User: How can a binder grip a site made mostly of loops, where nonpolar side chains lie among charges and exposed backbone? The target is a putative glutathione-dependent formaldehyde-activating enzyme from Alphaproteobacteria.

Target sequence: MTKLTGQCLCGEISFDADGDVPVMANCHCTACRQSTGSAFATLMFMKQTDVNVTGTPKTYQHSSDTGNTMTKSFCGTCGTPMFTQNSAREGMLGLRAGLINEHQEFTPKVNVYTSSKMQATVLDDALPAFEKMPG

Starting 82-residue minibinder: GKELERLKRYIEVAIKFRFMGNPTEETEPFIGIEVDSIEDLSVKGDTLTAKVHGTYKNGEKKILEASFDAKTINTKKLRIIN

Predicted structure:
């Protein structure tokens, strides 16, 4: 049983979660790079029902390269990117790992969408690397 | 060896992502699977097939018949057999 907490930069949106984290992934897709302004996004996946969100994020929807609807949730006040949802994985919530207060207990298990990785990014050779999304 | 251990980690990730996609009562328990071993590994053309022995978080053991794309390790076919 895993307890996680986190919040956006301004604190208006917070979450507490209690449940399993089946996978933690580094995503190098272009949308993740653009929505965070970062070299990649680290996501922790949990059932939505295990996550309690306080405050109301704004959302932006877009299509993935495979045609799924992606929903990015962020704080409308401070801009912090917070959650990702994928229509192919209904009921699962991707939490932006950089927001997790308990971060020291977790390590990524995989790199995905390495086909669009920033050239300068160095991957951990011990981790599986998928050019696109696994599944 | 190191090659088999890497393959087990690739397969584990592929299965987790497949089961996270539209989970059912049947597949939901396997979202937390850990791959213990692989049997009957065979590559024919672009398809890798195997029996995957897994343990999920509560210690329950399962065997999966699986096939994957031999290059990407994305799941082509997956069936729970115990």
């Amino acid at each position: 049983m895993t307890k996680l907490t986190g919040q956006c930069l301004c604190g208006e949106i917070s979450f507490d979660a209690d449940g399993d984290v089946p996978v933690m992934a580094n995503c190098h897709c272009t949308a993740c790079r653009q929505s965070t302004g970062s070299a990649f996004a680290t996501l922790m996946f949990m059932k939505q029902t295990d996550v309690n969100v306080t405050g109301t994020p704004k959302t932006y929807q877009h299509s993935s390269d495979t045609g799924n609807t992606m929903t990015k949730s962020f704080c409308g006040t401070c801009g912090t990117p917070m959650f990702t949802q994928n229509s192919a994985r209904e009921g699962m919530l991707g939490l932006r790992a950089g927001l997790i207060n308990e971060h020291q207990e977790f390590t990524p298990k995989v790199n995905v969408y390495t086909s669009s990785k920033m050239q300068a990014t160095v991957l951990d050779d011990a981790l599986p690397a998928f050019e696109k999304m696994p599944g | 060896g190191k090659e088999l251990e890497r393959l087990k980690r690739y397969i584990e990730v592929a299965i987790k992502f497949r089961f996270m996609g539209n989970p059912t009562e049947e597949t939901e328990p396997f979202i937390g699977i850990e791959v213990d071993s692989i049997e009957d590994l065979s590559v024919k053309g672009d398809t890798l097939t195997a029996k995957v022995h897994g343990t999920y978080k509560n210690g329950e053991k399962k065997i999966l018949e699986a096939s994957f794309d031999a290059k990407t390790i994305n799941t082509k076919k997956l069936r729970i057999i115990n």

Reply: It must cover nonpolar surface while leaving polar groups either water or a partner. All structures and binding effects here are computed, not measured. Edited residues are the binder's, and the partners they touch are the target's.

User: Arg9, in helix 1, rests on target Pro128, while loop residue Asn22 grazes Ala88 and Glu90. What happens with R9W/N22R?

Reply: Predicted binding gets weaker. Trp9 spreads over Ala126, Leu127 and Pro128, and Arg22 forms a salt bridge with Glu90. These added contacts don't explain the loss. The start remains the baseline, which only a better variant replaces.

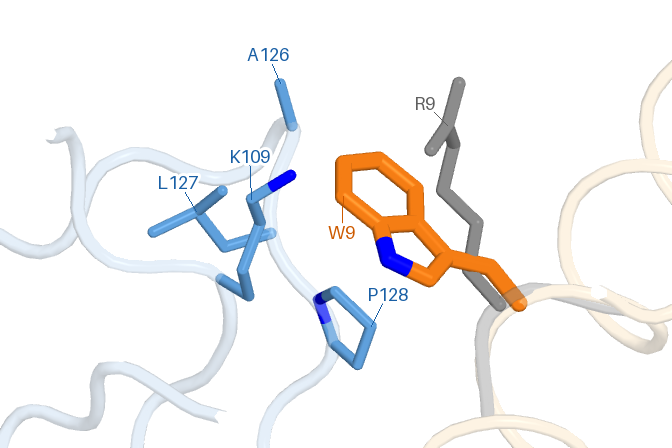
R9W beside target Ala126, Leu127 and Pro128, with the old side chain gray, the new one orange and target residues blue. Dashes in these pictures mark polar contacts in a single prediction; the text follows the consensus of the predictions, so the two can differ.

User: Lys16, in helix 1, hydrogen-bonds to Pro22's backbone. Loop residue Asn74 touches Pro134 and bonds to Gly135's backbone. Does K16R/N74D hurt?

Reply: No, predicted binding is essentially unchanged. Arg16 keeps the bond and adds Val23, while binder Asp74 and Thr75 lose their bonds to Gly135. Those may be dispensable, or the effects may cancel.

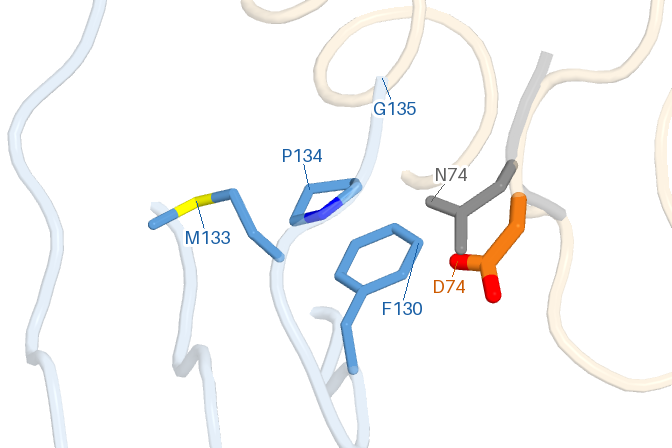
N74D near target Phe130, Met133, Pro134 and Gly135.

User: Phe17, in helix 1, nestles among Val23, Phe45, Arg89, Met133 and Pro134. Loop residue Gly21 skims Arg89. Is F17V/G21M a stronger binder?

Reply: No, it is predicted to be weaker. Met21 leans on Arg89, but Val17 retains only Met133 and Pro134. Valine is probably too short to span this pocket.

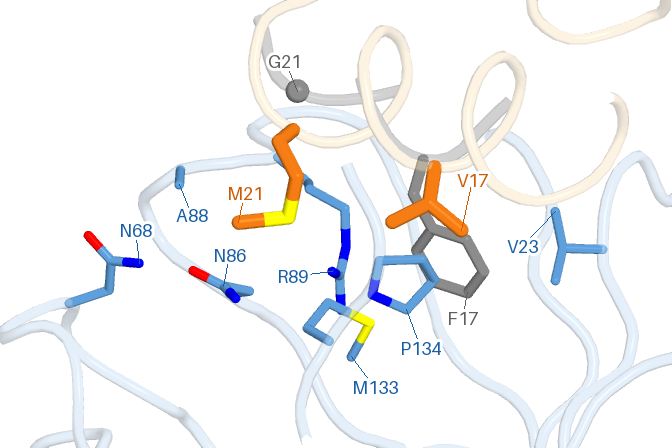
F17V/G21M among target Val23, Arg89, Met133 and Pro134.

User: Loop residue Lys57 forms a salt bridge with target Asp20. Would F17R/K57E, which also replaces that phenyl ring, be preferred?

Reply: No, the baseline is predicted to bind far better. The variant cannot be placed reliably, so its contacts are unknown. Burying arginine's charge and setting glutamate beside Asp20 are both plausible costs.

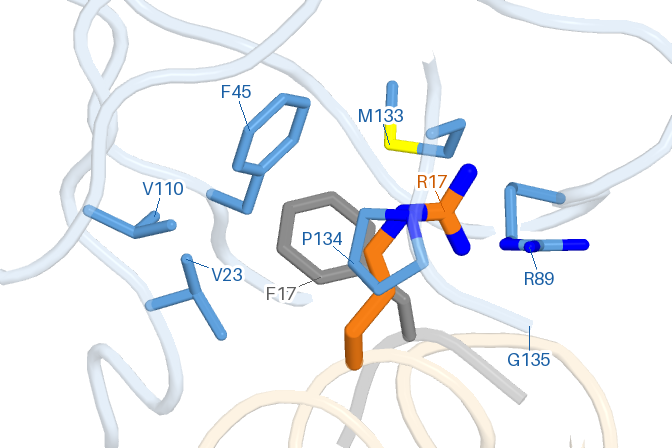
F17R with target Val23, Phe45, Arg89 and Met133.

User: In helix 1, Arg6 bonds to Asp125's backbone, and Met20 lies beside Phe17, covering target Val23, Phe45, Arg89 and Met92. Good or bad: R6S/F17Q/M20F?

Reply: Very bad for predicted binding. Ser6 has no lasting partner, and Gln17 loses Phe45 and Met133, though Phe20 keeps methionine's partners. A polar amide in the nonpolar pocket is a likely cause, but it isn't isolated.

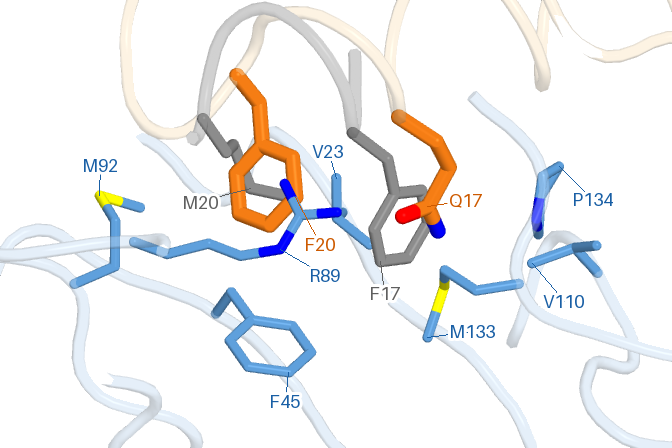
F17Q/M20F among target Val23, Phe45, Arg89 and Met92.

User: Tyr10, in helix 1, lies against Pro128 and Phe130 and bonds to Ala129's backbone. Lys57 pairs with Asp20. Where does Y10H/K57R stand?

Reply: Level with the baseline in predicted binding. His10 makes the same contacts and Arg57 keeps the salt bridge, so preserving a polar ring and a positive charge seems sufficient.

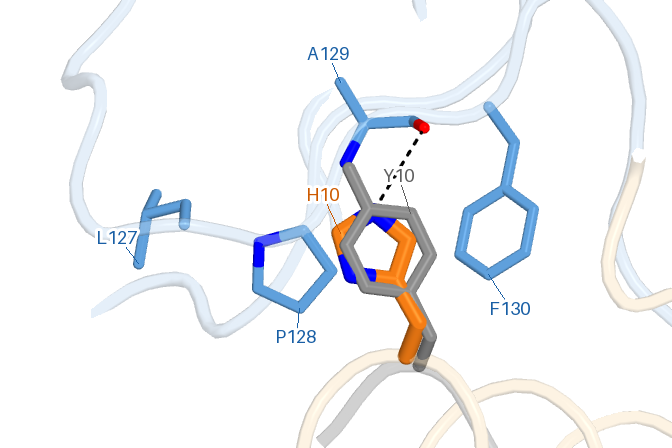
Y10H beside target Pro128, Ala129 and Phe130.

User: Arg6 meets Asp125, Arg9 meets Pro128, and Phe17 fills its pocket. What happens with R6H/R9V/F17L?

Reply: Modelled binding weakens. His6 shifts to Ala126, Val9 keeps Pro128, and Leu17 misses Phe45 and Arg89. Binder Val13 also loses Phe130 and Pro134, suggesting a less snugly seated helix.

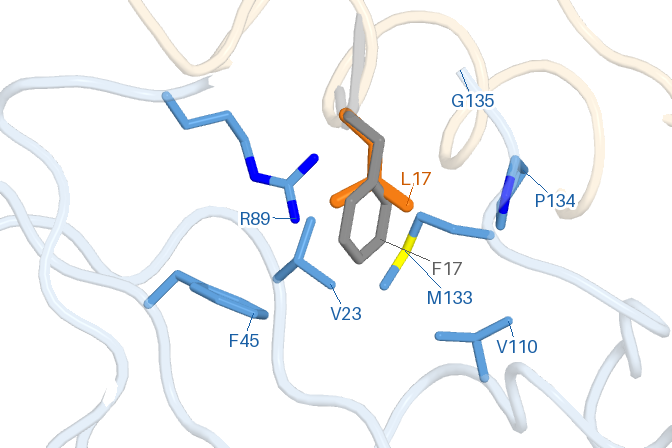
F17L among target Val23, Phe45, Arg89 and Pro134.

User: Glu28, in helix 2, forms a salt bridge with Lys47, and loop residue Thr72 brushes Phe130. Does E28S/T72I hurt?

Reply: No, computed binding is about the same. Ser28 gives up the bridge, and Ile72 remains marginal. The charge pair may earn little because water competes for both partners.

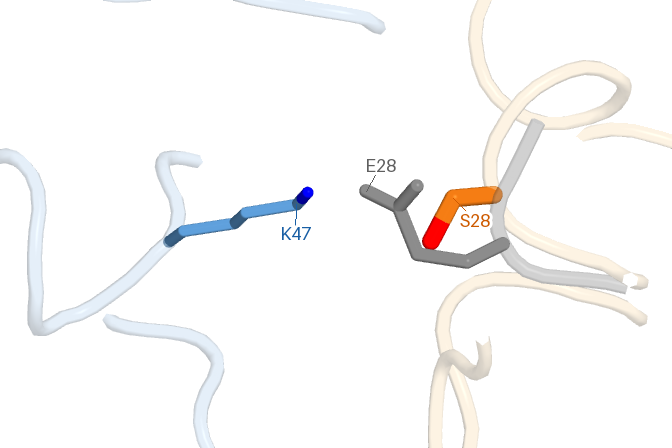
E28S opposite target Lys47.

User: Arg6 bonds to Asp125, and Ile31, in helix 2, sits against Pro22. Is R6Y/I31M a stronger binder?

Reply: Yes, it is predicted to be stronger and becomes the baseline. Tyr6 finds no stable partner, Met31 keeps Pro22, and binder Thr75 gains a bond to Gly135. Flexible methionine may fit better, though the contacts don't settle it.

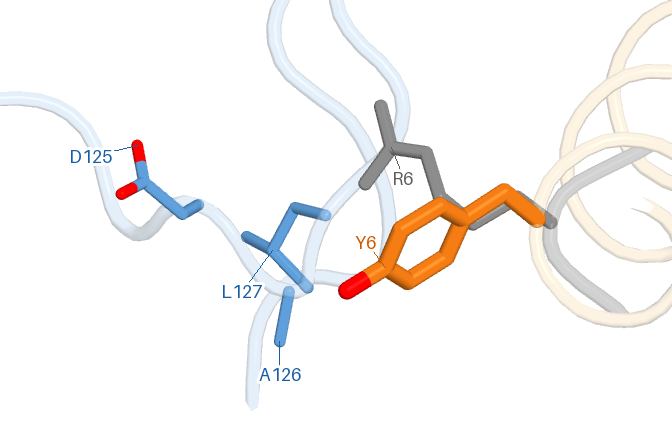
R6Y near target Asp125, Ala126 and Leu127.

User: Neither Tyr6 nor Tyr56, in strand 3, consistently touches the target. Would Y6R/Y56L be preferred?

Reply: Yes, it is expected to bind better. Arg6 regains Asp125's backbone, while Leu56 stays off the interface. Either the restored bond or an adjustment within the binder could contribute. The baseline now carries I31M/Y56L.

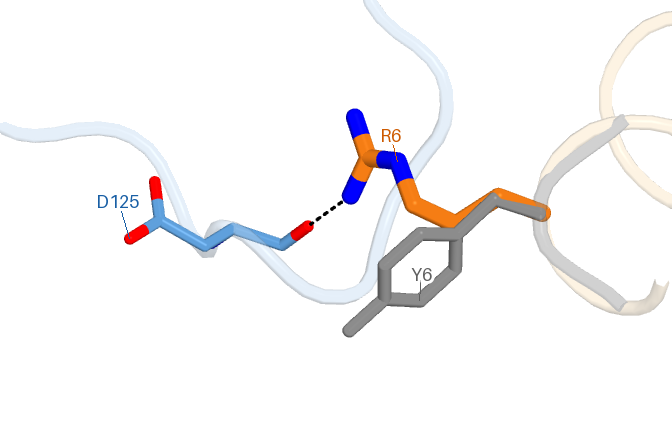
Y6R beside target Asp125.

User: Met20 covers the patch around target Val23 and Met92, Gly21 skims Ala88 and Arg89, and Glu28 pairs with Lys47. Good or bad: M20E/G21L/E28D?

Reply: Bad, with a large predicted loss. Glu20 touches only Pro22, although Leu21 takes over part of the patch and Asp28 keeps the bridge. A carboxylate probably suits this greasy surface poorly.

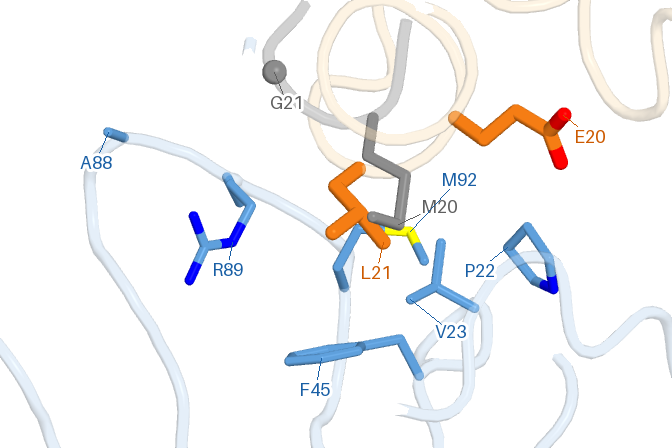
M20E/G21L among target Pro22, Val23, Phe45, Arg89 and Met92.

User: With Tyr10 on target Pro128, Ala129 and Phe130, and Met20 on that same patch, where does Y10R/M20V stand?

Reply: Far behind the baseline in the predictions. Arg10 retains only Phe130, and Val20 loses Val23 and Phe45. Loosening both areas together may explain the size of the drop.

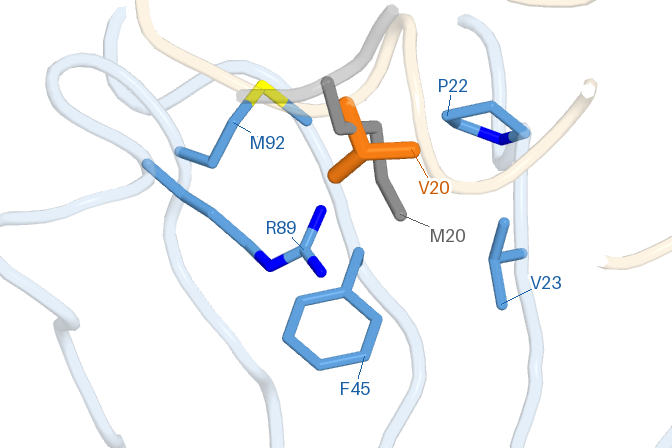
M20V with target Val23, Phe45, Arg89 and Met92.

User: Ala14, in helix 1, just reaches Pro134 and Gly135, while Met31 touches Pro22 and Met92. What happens with A14H/M31Y?

Reply: Predicted binding hardly moves. His14 contacts Phe130 and Pro134 and bonds to Gly135, but Tyr31 disengages. Gain and loss may offset each other.

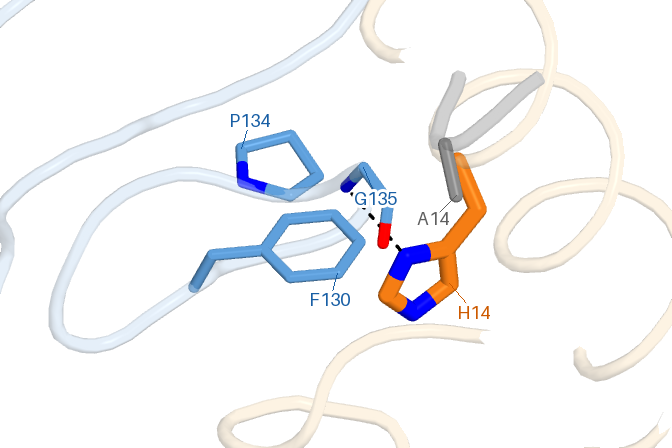
A14H beside target Phe130, Pro134 and Gly135.

User: Ala14 and Gly21 make only glancing contact, as does Gly32, in helix 2, with Pro22. Does A14S/G21N/G32N hurt?

Reply: No, it helps predicted binding, and all three edits join the baseline. Ser14 and Asn21 remain peripheral, Asn32 meets Asp20, and binder Asn22 gains a backbone bond with Ala88. Replacing flexible glycines may also steady the binder, but no single edit can take the credit.

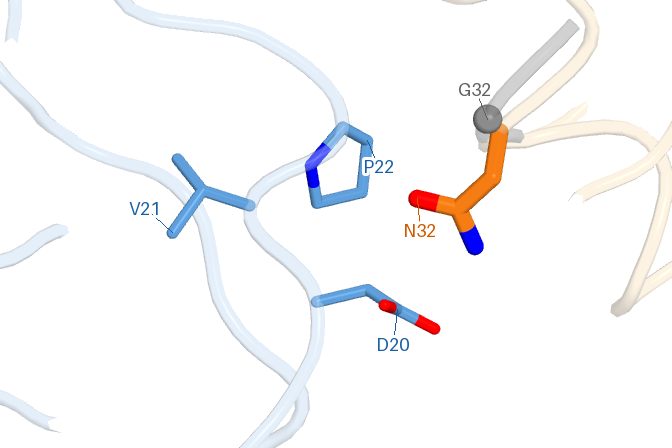
G32N near target Asp20, Val21 and Pro22.

User: Met20 covers Val23, Phe45, Arg89 and Met92, and loop residue Ile73 grazes Phe130. Is M20I/I73T stronger?

Reply: No, it is predicted to bind about as well. Ile20 keeps Val23 and Arg89, and Thr73 stays marginal. Partial nonpolar coverage may suffice, perhaps aided by binder Asn21's new bond to Pro134.

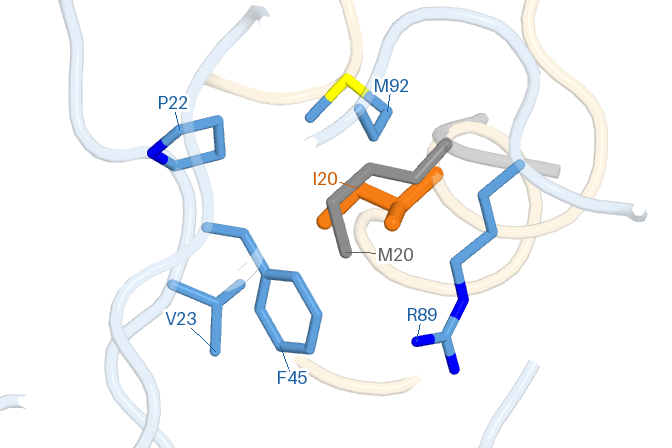
M20I among target Val23, Phe45, Arg89 and Met92.

User: Phe17 occupies its pocket, and Glu28 pairs with Lys47. Would F17Y/E28Y be preferred over the baseline?

Reply: No, neither has a predicted edge. Tyr17 keeps all the pocket partners except Phe45, and Tyr28 lies against Lys47 and Met92. Retaining an aromatic ring probably preserves the pocket's fit.

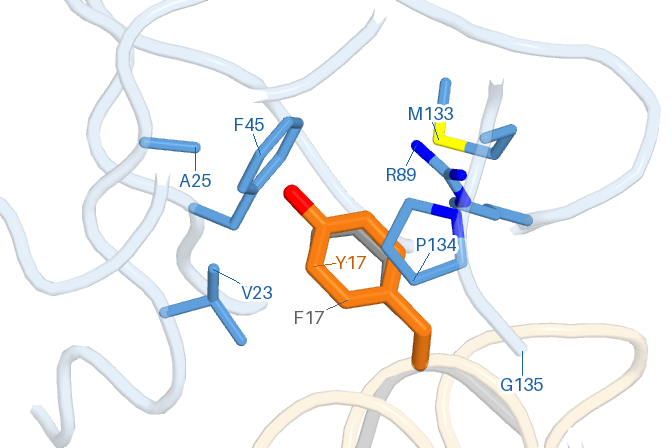
F17Y among target Val23, Phe45, Arg89, Met133 and Pro134.

User: Arg18, in helix 1, bonds to Gly135's backbone, Glu28 pairs with Lys47, and Asn32 touches Asp20. Good or bad: R18A/E28G/N32E?

Reply: Bad for predicted binding. Ala18 loses the bond, Gly28 loses the bridge, and Glu32 brings negative charge beside Asp20. Since losing that bridge was tolerated earlier, repulsion, the missing bond or glycine loosening the helix are likelier causes.

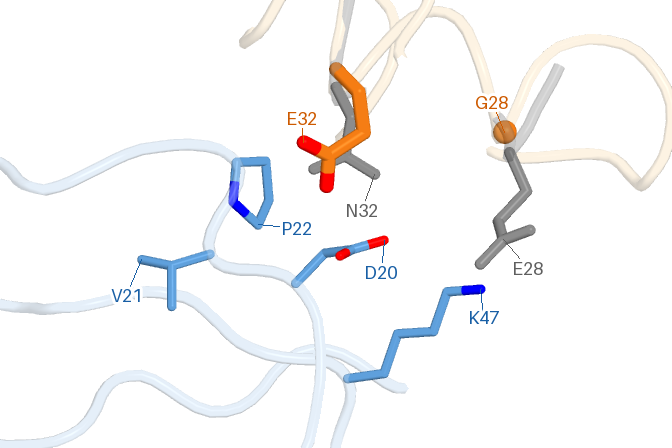
N32E/E28G with target Asp20, Pro22 and Lys47.

User: Arg9 touches Pro128 and now bonds to Ala126's backbone, while Asn21 brushes Ala88 and Arg89. Where does R9K/N21Q stand?

Reply: Level with the baseline, as modelled. Lys9 keeps both interactions and Gln21 stays peripheral, consistent with how little the chemistry changes.

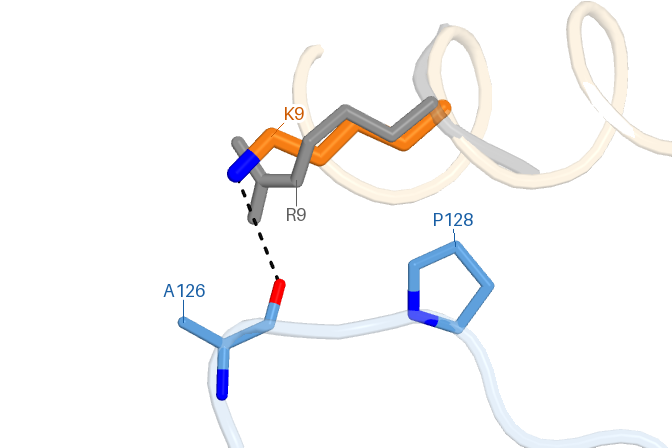
R9K beside target Ala126 and Pro128.

User: Ser14 and Asn74 both lightly touch Phe130, Pro134 and Gly135. What happens with S14L/N74F?

Reply: Predicted binding gets weaker. Both new side chains press on Phe130, and Leu14 also meets Pro134. They may crowd each other, but the contacts offer no clear explanation.

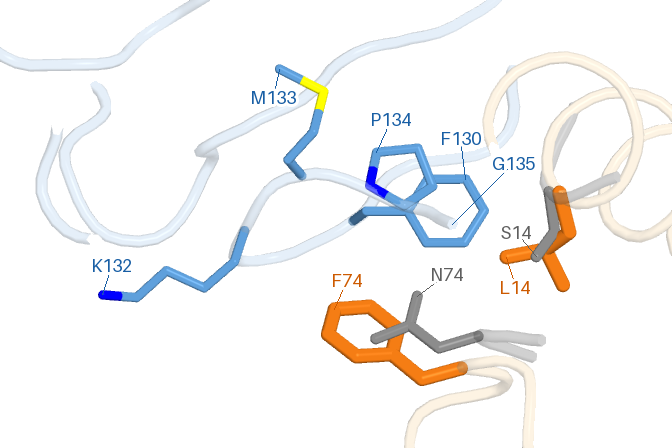
N74F/S14L near target Phe130, Met133 and Pro134.

User: Which design is best overall?

Reply: The one carrying A14S/G21N/I31M/G32N/Y56L, predicted to bind far better than the start, with a confidently modelled interface.

Final sequence: GKELERLKRYIEVSIKFRFMNNPTEETEPFMNIEVDSIEDLSVKGDTLTAKVHGTLKNGEKKILEASFDAKTINTKKLRIIN

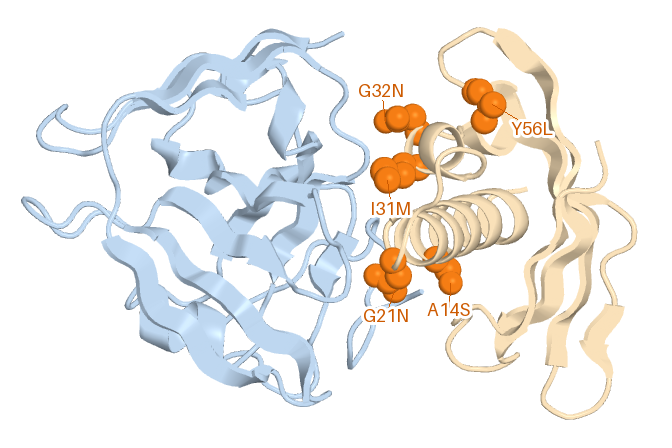
The final complex, with the target pale blue, the binder pale orange and side chains that differ from the start as orange spheres.

User: What does this target want from a binder?

Reply: The predictions favor an interface carried by helix 1. It needs an aromatic ring at binder position 17, between target Val23, Arg89, Met133 and Pro134, and a nonpolar neighbor at 20, such as methionine or isoleucine. A hydrogen-bonding ring at 10 and valine at 13 cover target Phe130, while basic residues at 6, 9, 16 and 18 bond to exposed target backbone.

Around that core, they favor binder Met31 by target Pro22 and neutral Asn32 by Asp20, alongside binder Ser14, Asn21 and Leu56. Position 28 tolerates serine or tyrosine.

They disfavor nonaromatic residues at 17, glutamate at 20, negative charge facing target Asp20, and bulky nonpolar groups at 14 and 74 together. Because the edits come in combinations, each of these preferences remains an inference.